# Substitutions in a nanobody against an acyl carrier protein

A methionine on a helix, its flexible nonpolar side chain flanked by acidic neighbours, marks the site considered here. The target is an acyl carrier protein from Alphaproteobacteria, and the binder is a 113-residue nanobody.

Target sequence: MNMDTVSERMSRVMAAKMQVAPDRITSSARLDELGATSIDMVETIMALEDEFKVEIPDAAAEKFHTVGDVEAFLSSRERMKRESSETAPGPNLAR

Starting nanobody: DVQLQASGGGSVQAGGSLRLSCVASQNIASFRLTGWYRQVPGSQRERVALIYRGVPLYAGSVEGRFTISRDNAKNSIYLQMNNLKPEDSAVYYCRAKSSGDYWGQGTQVTVSS

Here is the predicted structure of the unmutated complex.
């Protein structure tokens, strides 16, 4: 049942936590223009971490300016998880 | 498993002050988010004040009146509430979150006009 794309999953979490219509969550949309307060953004980041089972470092979060920035980060982490599960054991598979 | 014990609620007249405390059963410094939420019956739990990775953040309705703080040595989170208003009346819940998400049992704050 969890066959939704990274974008669909991300948009659902963002819409719920920022209380915005899903159609406003476009790749070029600026996070500060969606009306999210700093406290809302913190909750949104934590909810994305839960949804995707990833950790979003402060350094990465500081670079998020658009929805597309968030999507790119989540897509990269989802790709890394697939690659880790597909490879034989090795000295260092992170990244 | 982390247990959070909230205390410090009570009844106070408008304009008064209260200090809420939340004691955690383990090292609170390891949590990325700690803070306070509140809920009036029939409404969604709302954000009041949070410390996220060491940075305090406040809801607009409480900024300038409430101060969140943390004492890592005592594994405690505090909410100093000044100039209380009847609309601040609620059950206040503390929260600590990292990979796990833990909530206190709540403490009632009642502000009379």
């Amino acid at each position: 049942m969890n066959m939704d794309t990274v974008s669909e999953r991300m948009s659902r979490v963002m819409a719920a936590k920022m209380q915005v219509a899903p159609d406003r969550i476009t790749s070029s949309a600026r996070l500060d223009e969606l009306g999210a307060t700093s406290i809302d953004m913190v909750e949104t980041i934590m909810a994305l971490e839960d949804e995707f089972k990833v950790e979003i470092p402060d350094a990465a979060a500081e670079k998020f300016h658009t929805v597309g920035d968030v999507e790119a980060f989540l897509s990269s982490r989802e790709r890394m998880k697939r690659e880790s599960s597909e490879t034989a054991p090795g000295p260092n598979l992170a990244r | 498993d982390v247990q959070l014990q909230a205390s410090g609620g009570g009844s106070v007249q408008a304009g008064g002050s209260l200090r809420l405390s939340c004691v955690a059963s383990q090292n609170i410094a390891s949590f990325r988010l700690t803070g306070w939420y509140r809920q009036v019956p029939g409404s969604q739990r709302e954000r009041v004040a949070l410390i996220y990775r060491g940075v305090p953040l406040y809801a607009g309705s409480v900024e300038g009146r409430f101060t969140i703080s943390r004492d890592n040595a005592k594994n405690s989170i505090y909410l100093q509430m000044n100039n209380l208003k009847p609309e601040d009346s609620a059950v206040y819940y503390c929260r600590a979150k990292s990979s796990g998400d833990y909530w206190g049992q709540g403490t009632q704050v009642t502000v009379s006009s």

Numbering runs sequentially along each chain and follows no antibody scheme. However plausible they look, all structures and binding effects here are computed, not measured.

On the target, Met46, Ile39 and Val42 offer nonpolar surface, while Asp40, Glu43, Glu49, Asp50 and Asp58 supply negative charge. Every substitution is in the binder, and each variant is compared with the parent sequence, meaning the best design up to that point.

## p.Tyr58Trp/p.Arg95Gln

Would ordering p.Tyr58Trp/p.Arg95Gln give a better binder than the starting design?

Result: No, a worse binder is predicted. In the parent, CDR3 Arg95 forms a salt bridge with target Glu43, while CDR2 Tyr58 only grazes target Ile39. The variant has no reliable modelled position on the target. Neutral glutamine cannot preserve the charge pair, a likely cause, though tryptophan may contribute.

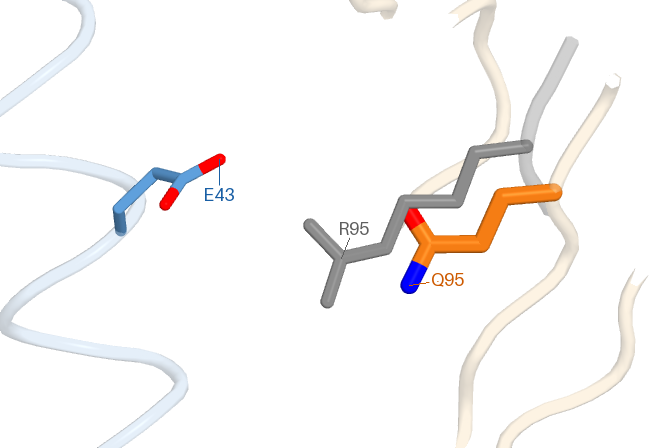
The p.Arg95Gln substitution beside target Glu43, with the old side chain gray, the new one orange and the target residue blue. The close-ups each come from a single predicted structure, whose polar contacts are dashed; the text follows the consensus of the predictions, so the two can differ.

## p.Arg32Asn/p.Leu33Ile

Is binding increased, decreased or unchanged by p.Arg32Asn/p.Leu33Ile?

Result: Predicted binding is decreased. In CDR1, Arg32 pairs with target Glu49 and hydrogen-bonds to the backbone of target Ile56, while Leu33 rests against target Met46. The variant cannot be placed with confidence. Asparagine gives up charge and reach, and isoleucine branches nearer the backbone, so either could disturb the fit.

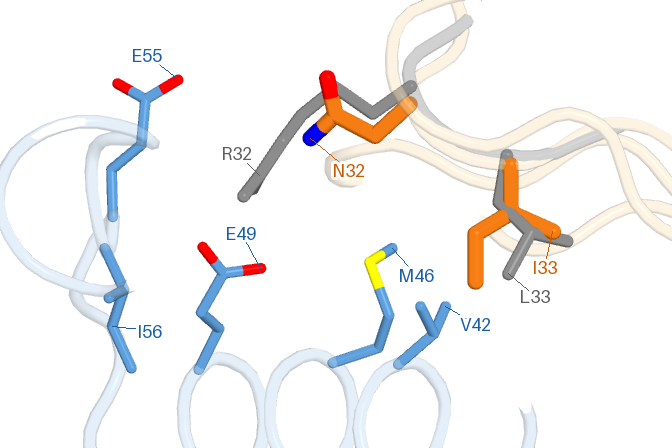
The p.Arg32Asn/p.Leu33Ile variant laid onto the parent's pose, near target Met46, Glu49 and Ile56.

## p.Leu57Arg

Is p.Leu57Arg bad news for binding?

Result: No, it is good news for predicted binding. Leu57 in CDR2 lies against target Ser38, Ile39 and Val42, and arginine keeps those contacts. No new salt bridge appears to explain the gain. Perhaps arginine's hydrocarbon stem stands in for leucine while its charge suits the generally acidic surface. This variant becomes the parent sequence.

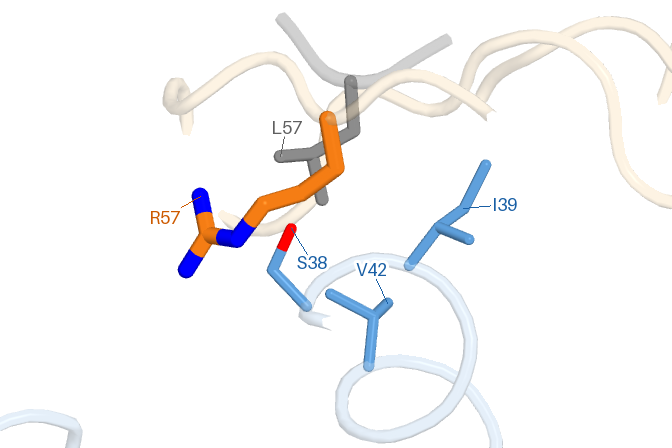
The p.Leu57Arg substitution with target Ser38, Ile39 and Val42.

## p.Leu33Trp

Would p.Leu33Trp give a better binder than the parent sequence?

Result: No, a far worse binder is predicted. Leu33 sits against target Met46, but with tryptophan no dependable arrangement of the complex emerges. The large, rigid indole probably needs more room than this part of CDR1 can offer.

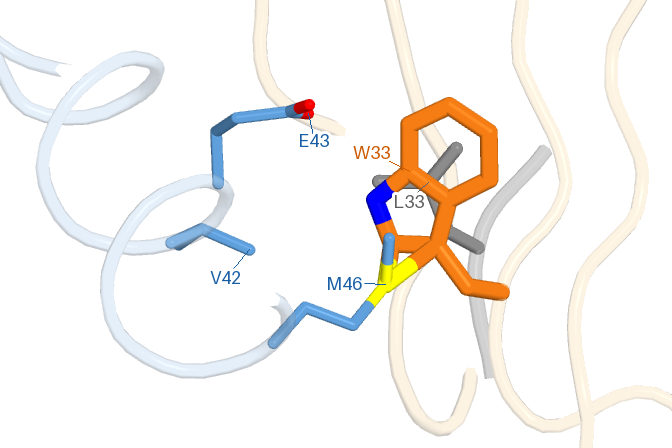
The p.Leu33Trp substitution with target Val42, Glu43 and Met46.

## p.Leu33Met/p.Arg53Lys

Does p.Leu33Met/p.Arg53Lys leave binding increased, decreased or unchanged?

Result: Increased, by prediction. Met33 retains leucine's contact with target Met46, and its unbranched chain may adapt to it more easily. In this parent, CDR2 Arg53 pairs with target Glu49 and Asp58 and hydrogen-bonds to the target Ile56 backbone. Lys53 keeps only the Asp58 bridge. Elsewhere, binder Leu50 gains contact with target Val42. Improved packing may outweigh the lost polar contacts, but neither substitution can be credited alone. Both are carried forward.

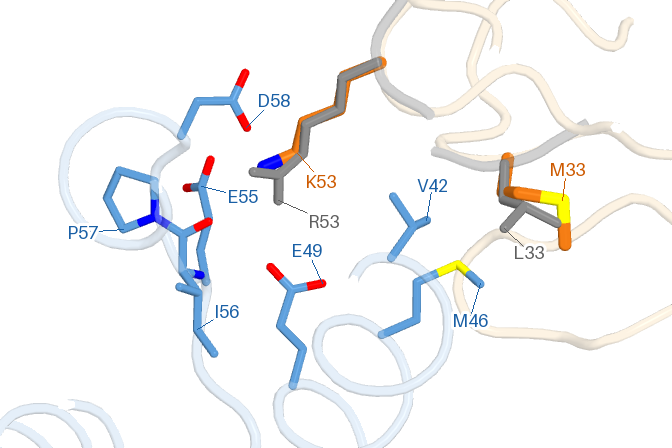
The p.Leu33Met/p.Arg53Lys substitutions near target Met46, Glu49, Ile56 and Asp58.

## p.Arg32Gln

May I ask whether p.Arg32Gln is bad news for binding?

Result: No, the prediction is neither good nor bad. Binder Arg32 now forms salt bridges with target Glu49 and Asp50, whereas glutamine merely brushes Glu49. Their loss makes little apparent difference, possibly because exposed charges interact nearly as well with water as with each other. The parent sequence stays.

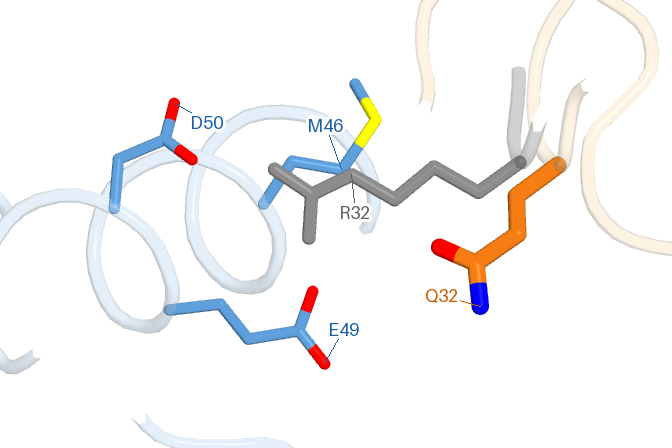
The p.Arg32Gln substitution with target Met46, Glu49 and Asp50.

## p.Leu50Met

Would ordering p.Leu50Met give me a better binder than I have now?

Result: No, an equivalent binder is expected. Leu50 in CDR2 touches target Ile39 and Val42, and methionine keeps these while also reaching target Glu43. A flexible nonpolar chain of similar size seems acceptable, but the added contact brings no clear benefit. Leucine is retained.

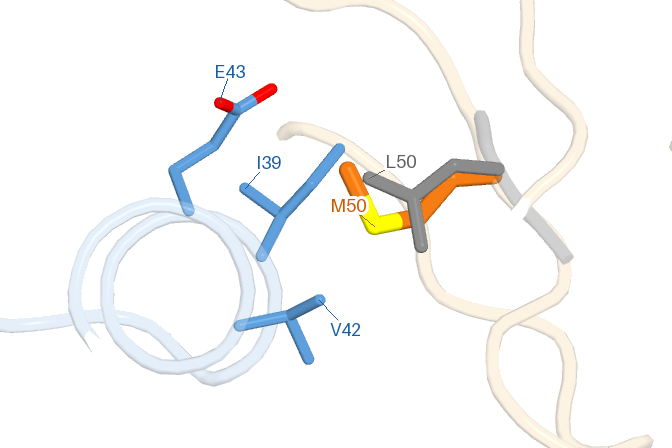
The p.Leu50Met substitution with target Ile39, Val42 and Glu43.

## p.Tyr52Phe/p.Lys97Arg

How would you classify binding after p.Tyr52Phe/p.Lys97Arg: increased, decreased or unchanged?

Result: Computed binding is decreased. Phe52 in CDR2 covers target Val42 and Met46, as tyrosine does. Arg97 in CDR3 keeps lysine's contact with target Met46 and bridge to target Asp50, and adds a hydrogen bond to the Met46 backbone. These contacts do not explain the decline, which could stem from either substitution.

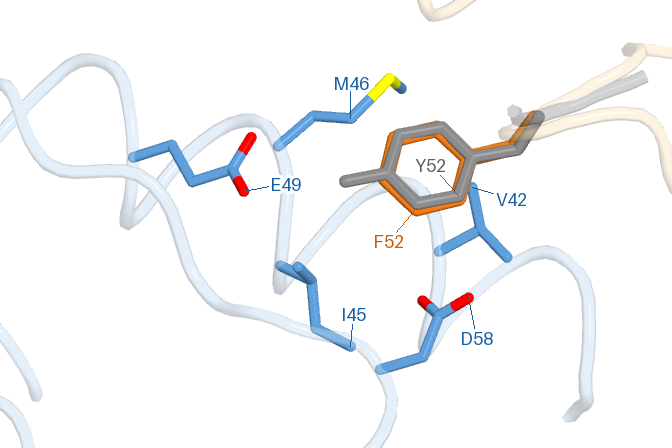
The p.Tyr52Phe substitution near target Val42, Ile45 and Met46.

## p.Arg32Lys/p.Tyr58Val

Does p.Arg32Lys/p.Tyr58Val spell bad news for binding?

Result: No, the prediction is good news. Lys32 keeps the salt bridge to target Glu49 but loses arginine's bridge to target Asp50. Val58, like tyrosine, scarcely meets target Ile39. The contacts offer no clear reason for the gain, and neither substitution is tested alone. Both enter the parent sequence.

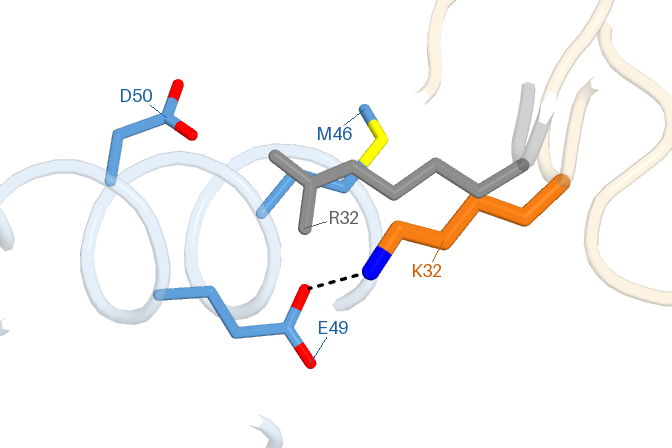
The p.Arg32Lys substitution with target Met46, Glu49 and Asp50.

## p.Tyr52Asp/p.Arg57Gln

Would p.Tyr52Asp/p.Arg57Gln make a better binder?

Result: No, a much worse one is predicted. Binder Tyr52 and Arg57 together cover target Ser38, Ile39, Val42 and Met46, and the variant finds no convincing placement. Aspartate replaces an aromatic ring with a negative charge near an acidic surface, while glutamine removes a positive charge. Both plausibly hurt.

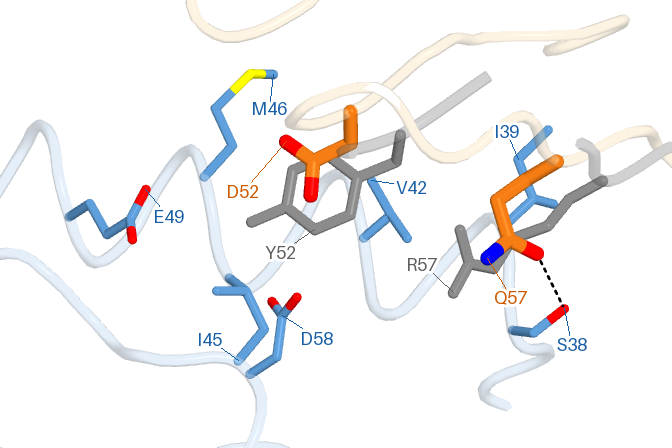
The p.Tyr52Asp/p.Arg57Gln substitutions near target Ser38, Ile39, Val42 and Met46.

## p.Ser30Arg

Is binding increased, decreased or unchanged with p.Ser30Arg?

Result: Predicted binding is essentially unchanged. Neither serine nor arginine at this CDR1 position makes a lasting contact with the target. Extra positive charge is apparently not enough when it lies away from the interface, and Ser30 stays.

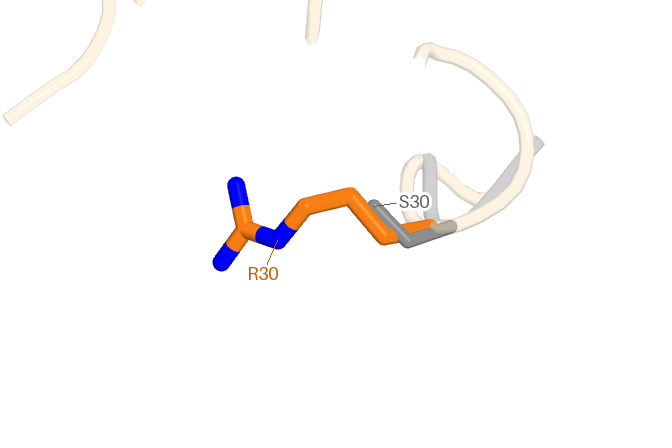
The p.Ser30Arg substitution, with no target residue near enough to draw.

## p.Leu50Phe/p.Arg57Pro

Is p.Leu50Phe/p.Arg57Pro bad news for the binder?

Result: Yes, very bad news for predicted binding. Leu50 and Arg57 both lean on target Ile39 and Val42, with Arg57 also meeting target Ser38. The variant's position on the target is uncertain. Phenylalanine may crowd the shared patch, while proline removes a long charged chain and may distort the CDR2 backbone.

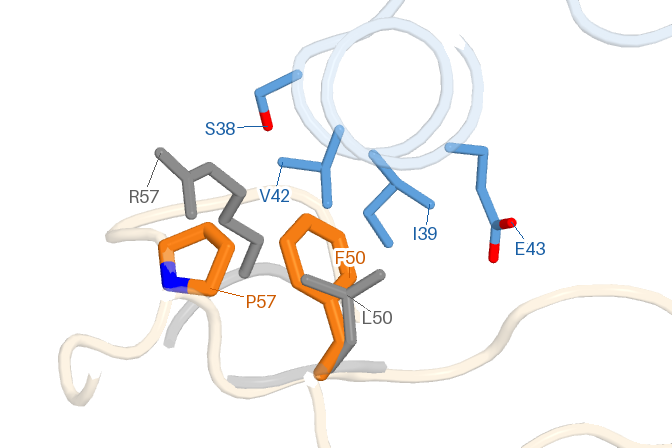
The p.Leu50Phe/p.Arg57Pro variant laid onto the parent's pose, with target Ser38, Ile39, Val42 and Glu43.

## p.Tyr52Phe/p.Arg95Trp

Would ordering p.Tyr52Phe/p.Arg95Trp improve on the parent sequence?

Result: No, a far worse binder is expected. The parent sets Tyr52 against target Val42 and Met46 and pairs Arg95 with target Glu43. The variant yields no trustworthy complex. Since Phe52 preserves its packing in an earlier variant, suspicion falls on the bulky, uncharged tryptophan. That earlier variant also fares worse, however, so phenylalanine may share the blame.

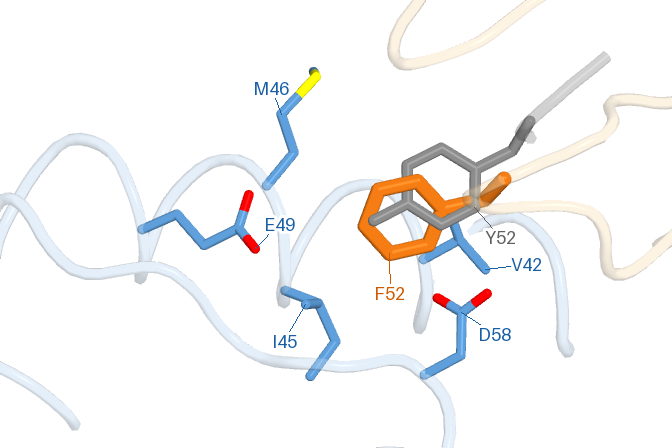
The p.Tyr52Phe substitution beside target Val42, Ile45 and Met46.

## p.Leu50Met with Lys32 and Val58 present

In the current parent sequence, does p.Leu50Met leave binding increased, decreased or unchanged?

Result: Modelled binding is about unchanged. Methionine again adds target Glu43 to leucine's contacts with target Ile39 and Val42. Agreement across two backgrounds suggests that these side chains are largely interchangeable here. The parent keeps Leu50.

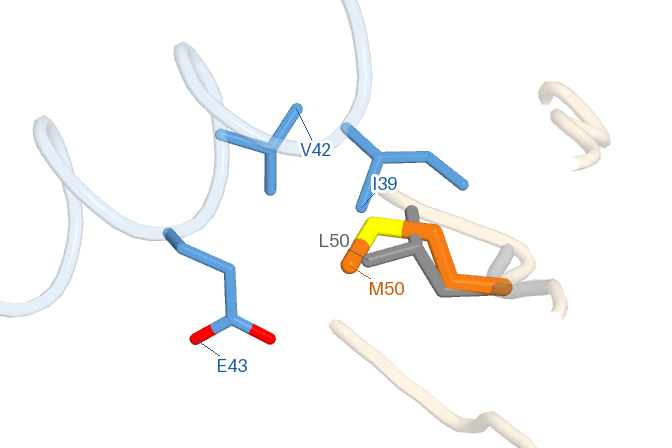
The p.Leu50Met substitution beside target Ile39, Val42 and Glu43.

## p.Lys32Arg/p.Lys97Ser

May I ask whether p.Lys32Arg/p.Lys97Ser is bad news for binding?

Result: Yes, the prediction is bad news. Arg32 keeps the bridge to target Glu49, adds another to target Asp50 and touches target Met46. Short Ser97 loses lysine's hold on those same Asp50 and Met46 side chains. Position 32 may be unable to stand in for Lys97, although restoring arginine also undoes part of an earlier favorable pair.

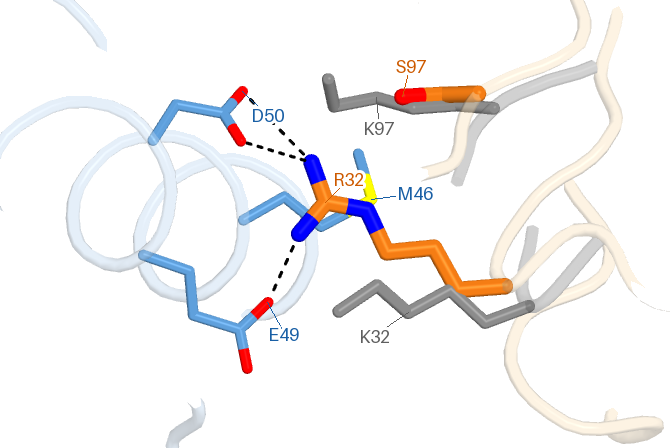
The p.Lys32Arg/p.Lys97Ser substitutions with target Met46, Glu49 and Asp50.

## p.Arg57Asp

Would p.Arg57Asp give me a better binder than I have now?

Result: No, a worse binder is predicted. Arg57 lies along target Ser38, Ile39 and Val42. Aspartate hydrogen-bonds to Ser38 and still touches Ile39, but no longer reaches Val42. Its shorter chain and negative charge probably cost more than the hydrogen bond returns, consistent with the earlier gain from arginine.

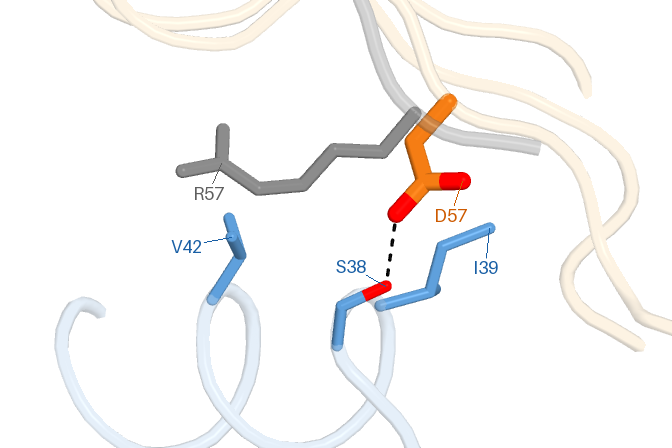
The p.Arg57Asp substitution with target Ser38, Ile39 and Val42.

## p.Leu50Asn/p.Arg57Phe

Should binding with p.Leu50Asn/p.Arg57Phe be classed as increased, decreased or unchanged?

Result: Greatly decreased, by prediction. Asn50 keeps leucine's contact with target Ile39 but loses target Val42. Phe57 covers the same residues as arginine, without the charge. A new hydrogen bond from binder Gln44 to target Gln19 does not rescue the variant. A polar amide on a nonpolar patch and the missing positive charge are both plausible causes.

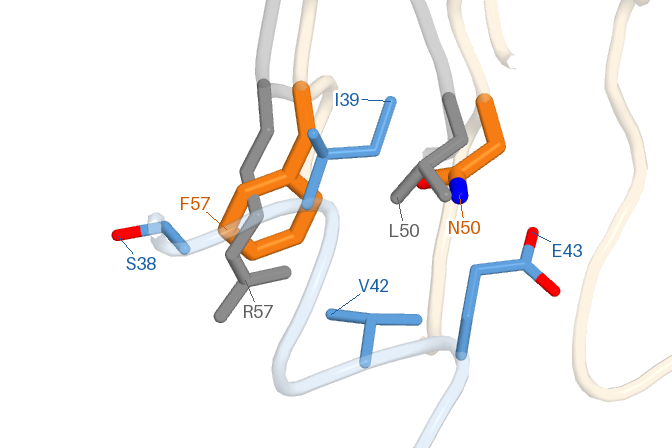
The p.Leu50Asn/p.Arg57Phe substitutions with target Ser38, Ile39, Val42 and Glu43.

## p.Tyr52His/p.Lys97Arg

Is p.Tyr52His/p.Lys97Arg bad news for binding?

Result: Yes, predicted binding is far worse. His52 touches target Val42 but loses tyrosine's contact with target Met46. Arg97, like lysine, meets target Met46 and pairs with target Asp50. The decline is steeper than when Arg97 accompanies Phe52, which hints that the smaller, more polar ring fits poorly, though the parent sequences differ.

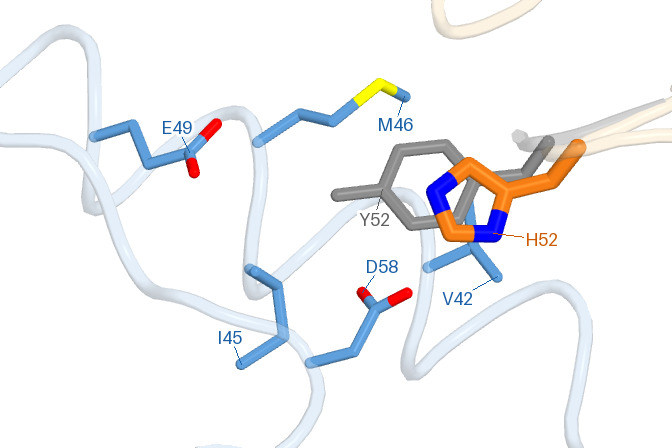
The p.Tyr52His substitution near target Val42, Ile45 and Met46.

## p.Lys53Arg/p.Arg95Tyr

Would ordering p.Lys53Arg/p.Arg95Tyr give a better binder?

Result: No, a much worse binder is predicted. In the parent, Lys53 rests against and pairs with target Asp58, and Arg95 pairs with target Glu43. The variant has no well-defined placement. Arg53 reaches Asp58 in earlier designs, so losing the charge at position 95 is the likelier cause, though it is not isolated.

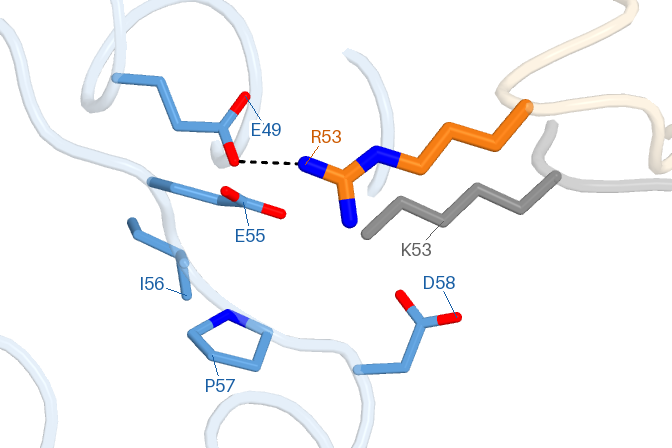
The p.Lys53Arg substitution near target Glu49, Ile56 and Asp58.

## The final design: p.Arg32Lys/p.Leu33Met/p.Arg53Lys/p.Leu57Arg/p.Tyr58Val

The best design overall carries these five substitutions. It is predicted to be a far better binder than the starting nanobody, and its interface is modelled with confidence.

Final sequence: DVQLQASGGGSVQAGGSLRLSCVASQNIASFKMTGWYRQVPGSQRERVALIYKGVPRVAGSVEGRFTISRDNAKNSIYLQMNNLKPEDSAVYYCRAKSSGDYWGQGTQVTVSS

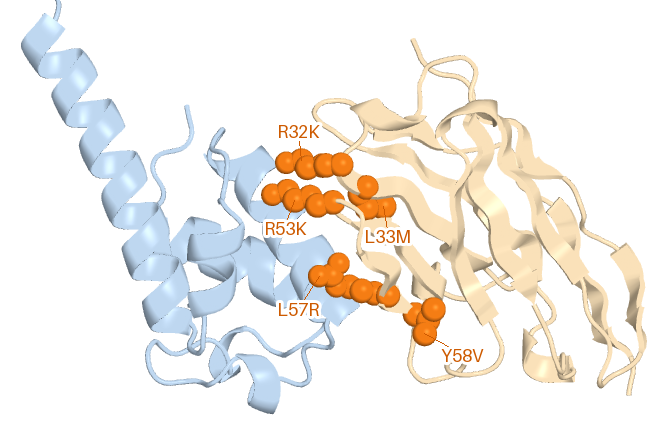
The whole final complex, with the target pale blue, the binder pale orange and the side chains that differ from the start as orange spheres.

## What this target wants from a binder

The predictions favor closely fitted cover for target Ile39, Val42 and Met46. On the binder, that means a flexible nonpolar residue such as methionine at 33, leucine or methionine at 50, and tyrosine at 52. At 57, arginine combines reach with positive charge and outperforms both leucine and aspartate.

Around this patch, they favor positive side chains that meet target acids: binder Lys53 with Asp58, Arg95 with Glu43, and Lys97 with Asp50. Binder Lys32 pairs with target Glu49, although its position tolerates glutamine. Framework Tyr37 and Arg47 also engage target Glu43, and Arg47 bridges to target Asp40, but neither is varied.

The predictions argue against tryptophan at 33 and aspartate at 57, each tested alone. Every variant that replaces Tyr52, Arg95 or Lys97, or puts phenylalanine or asparagine at 50, also loses ground, though always alongside another substitution. Adding a contact or a distant positive charge is no guarantee of a predicted gain, so the favored course is to preserve the nonpolar fit and keep positive charge at the interface.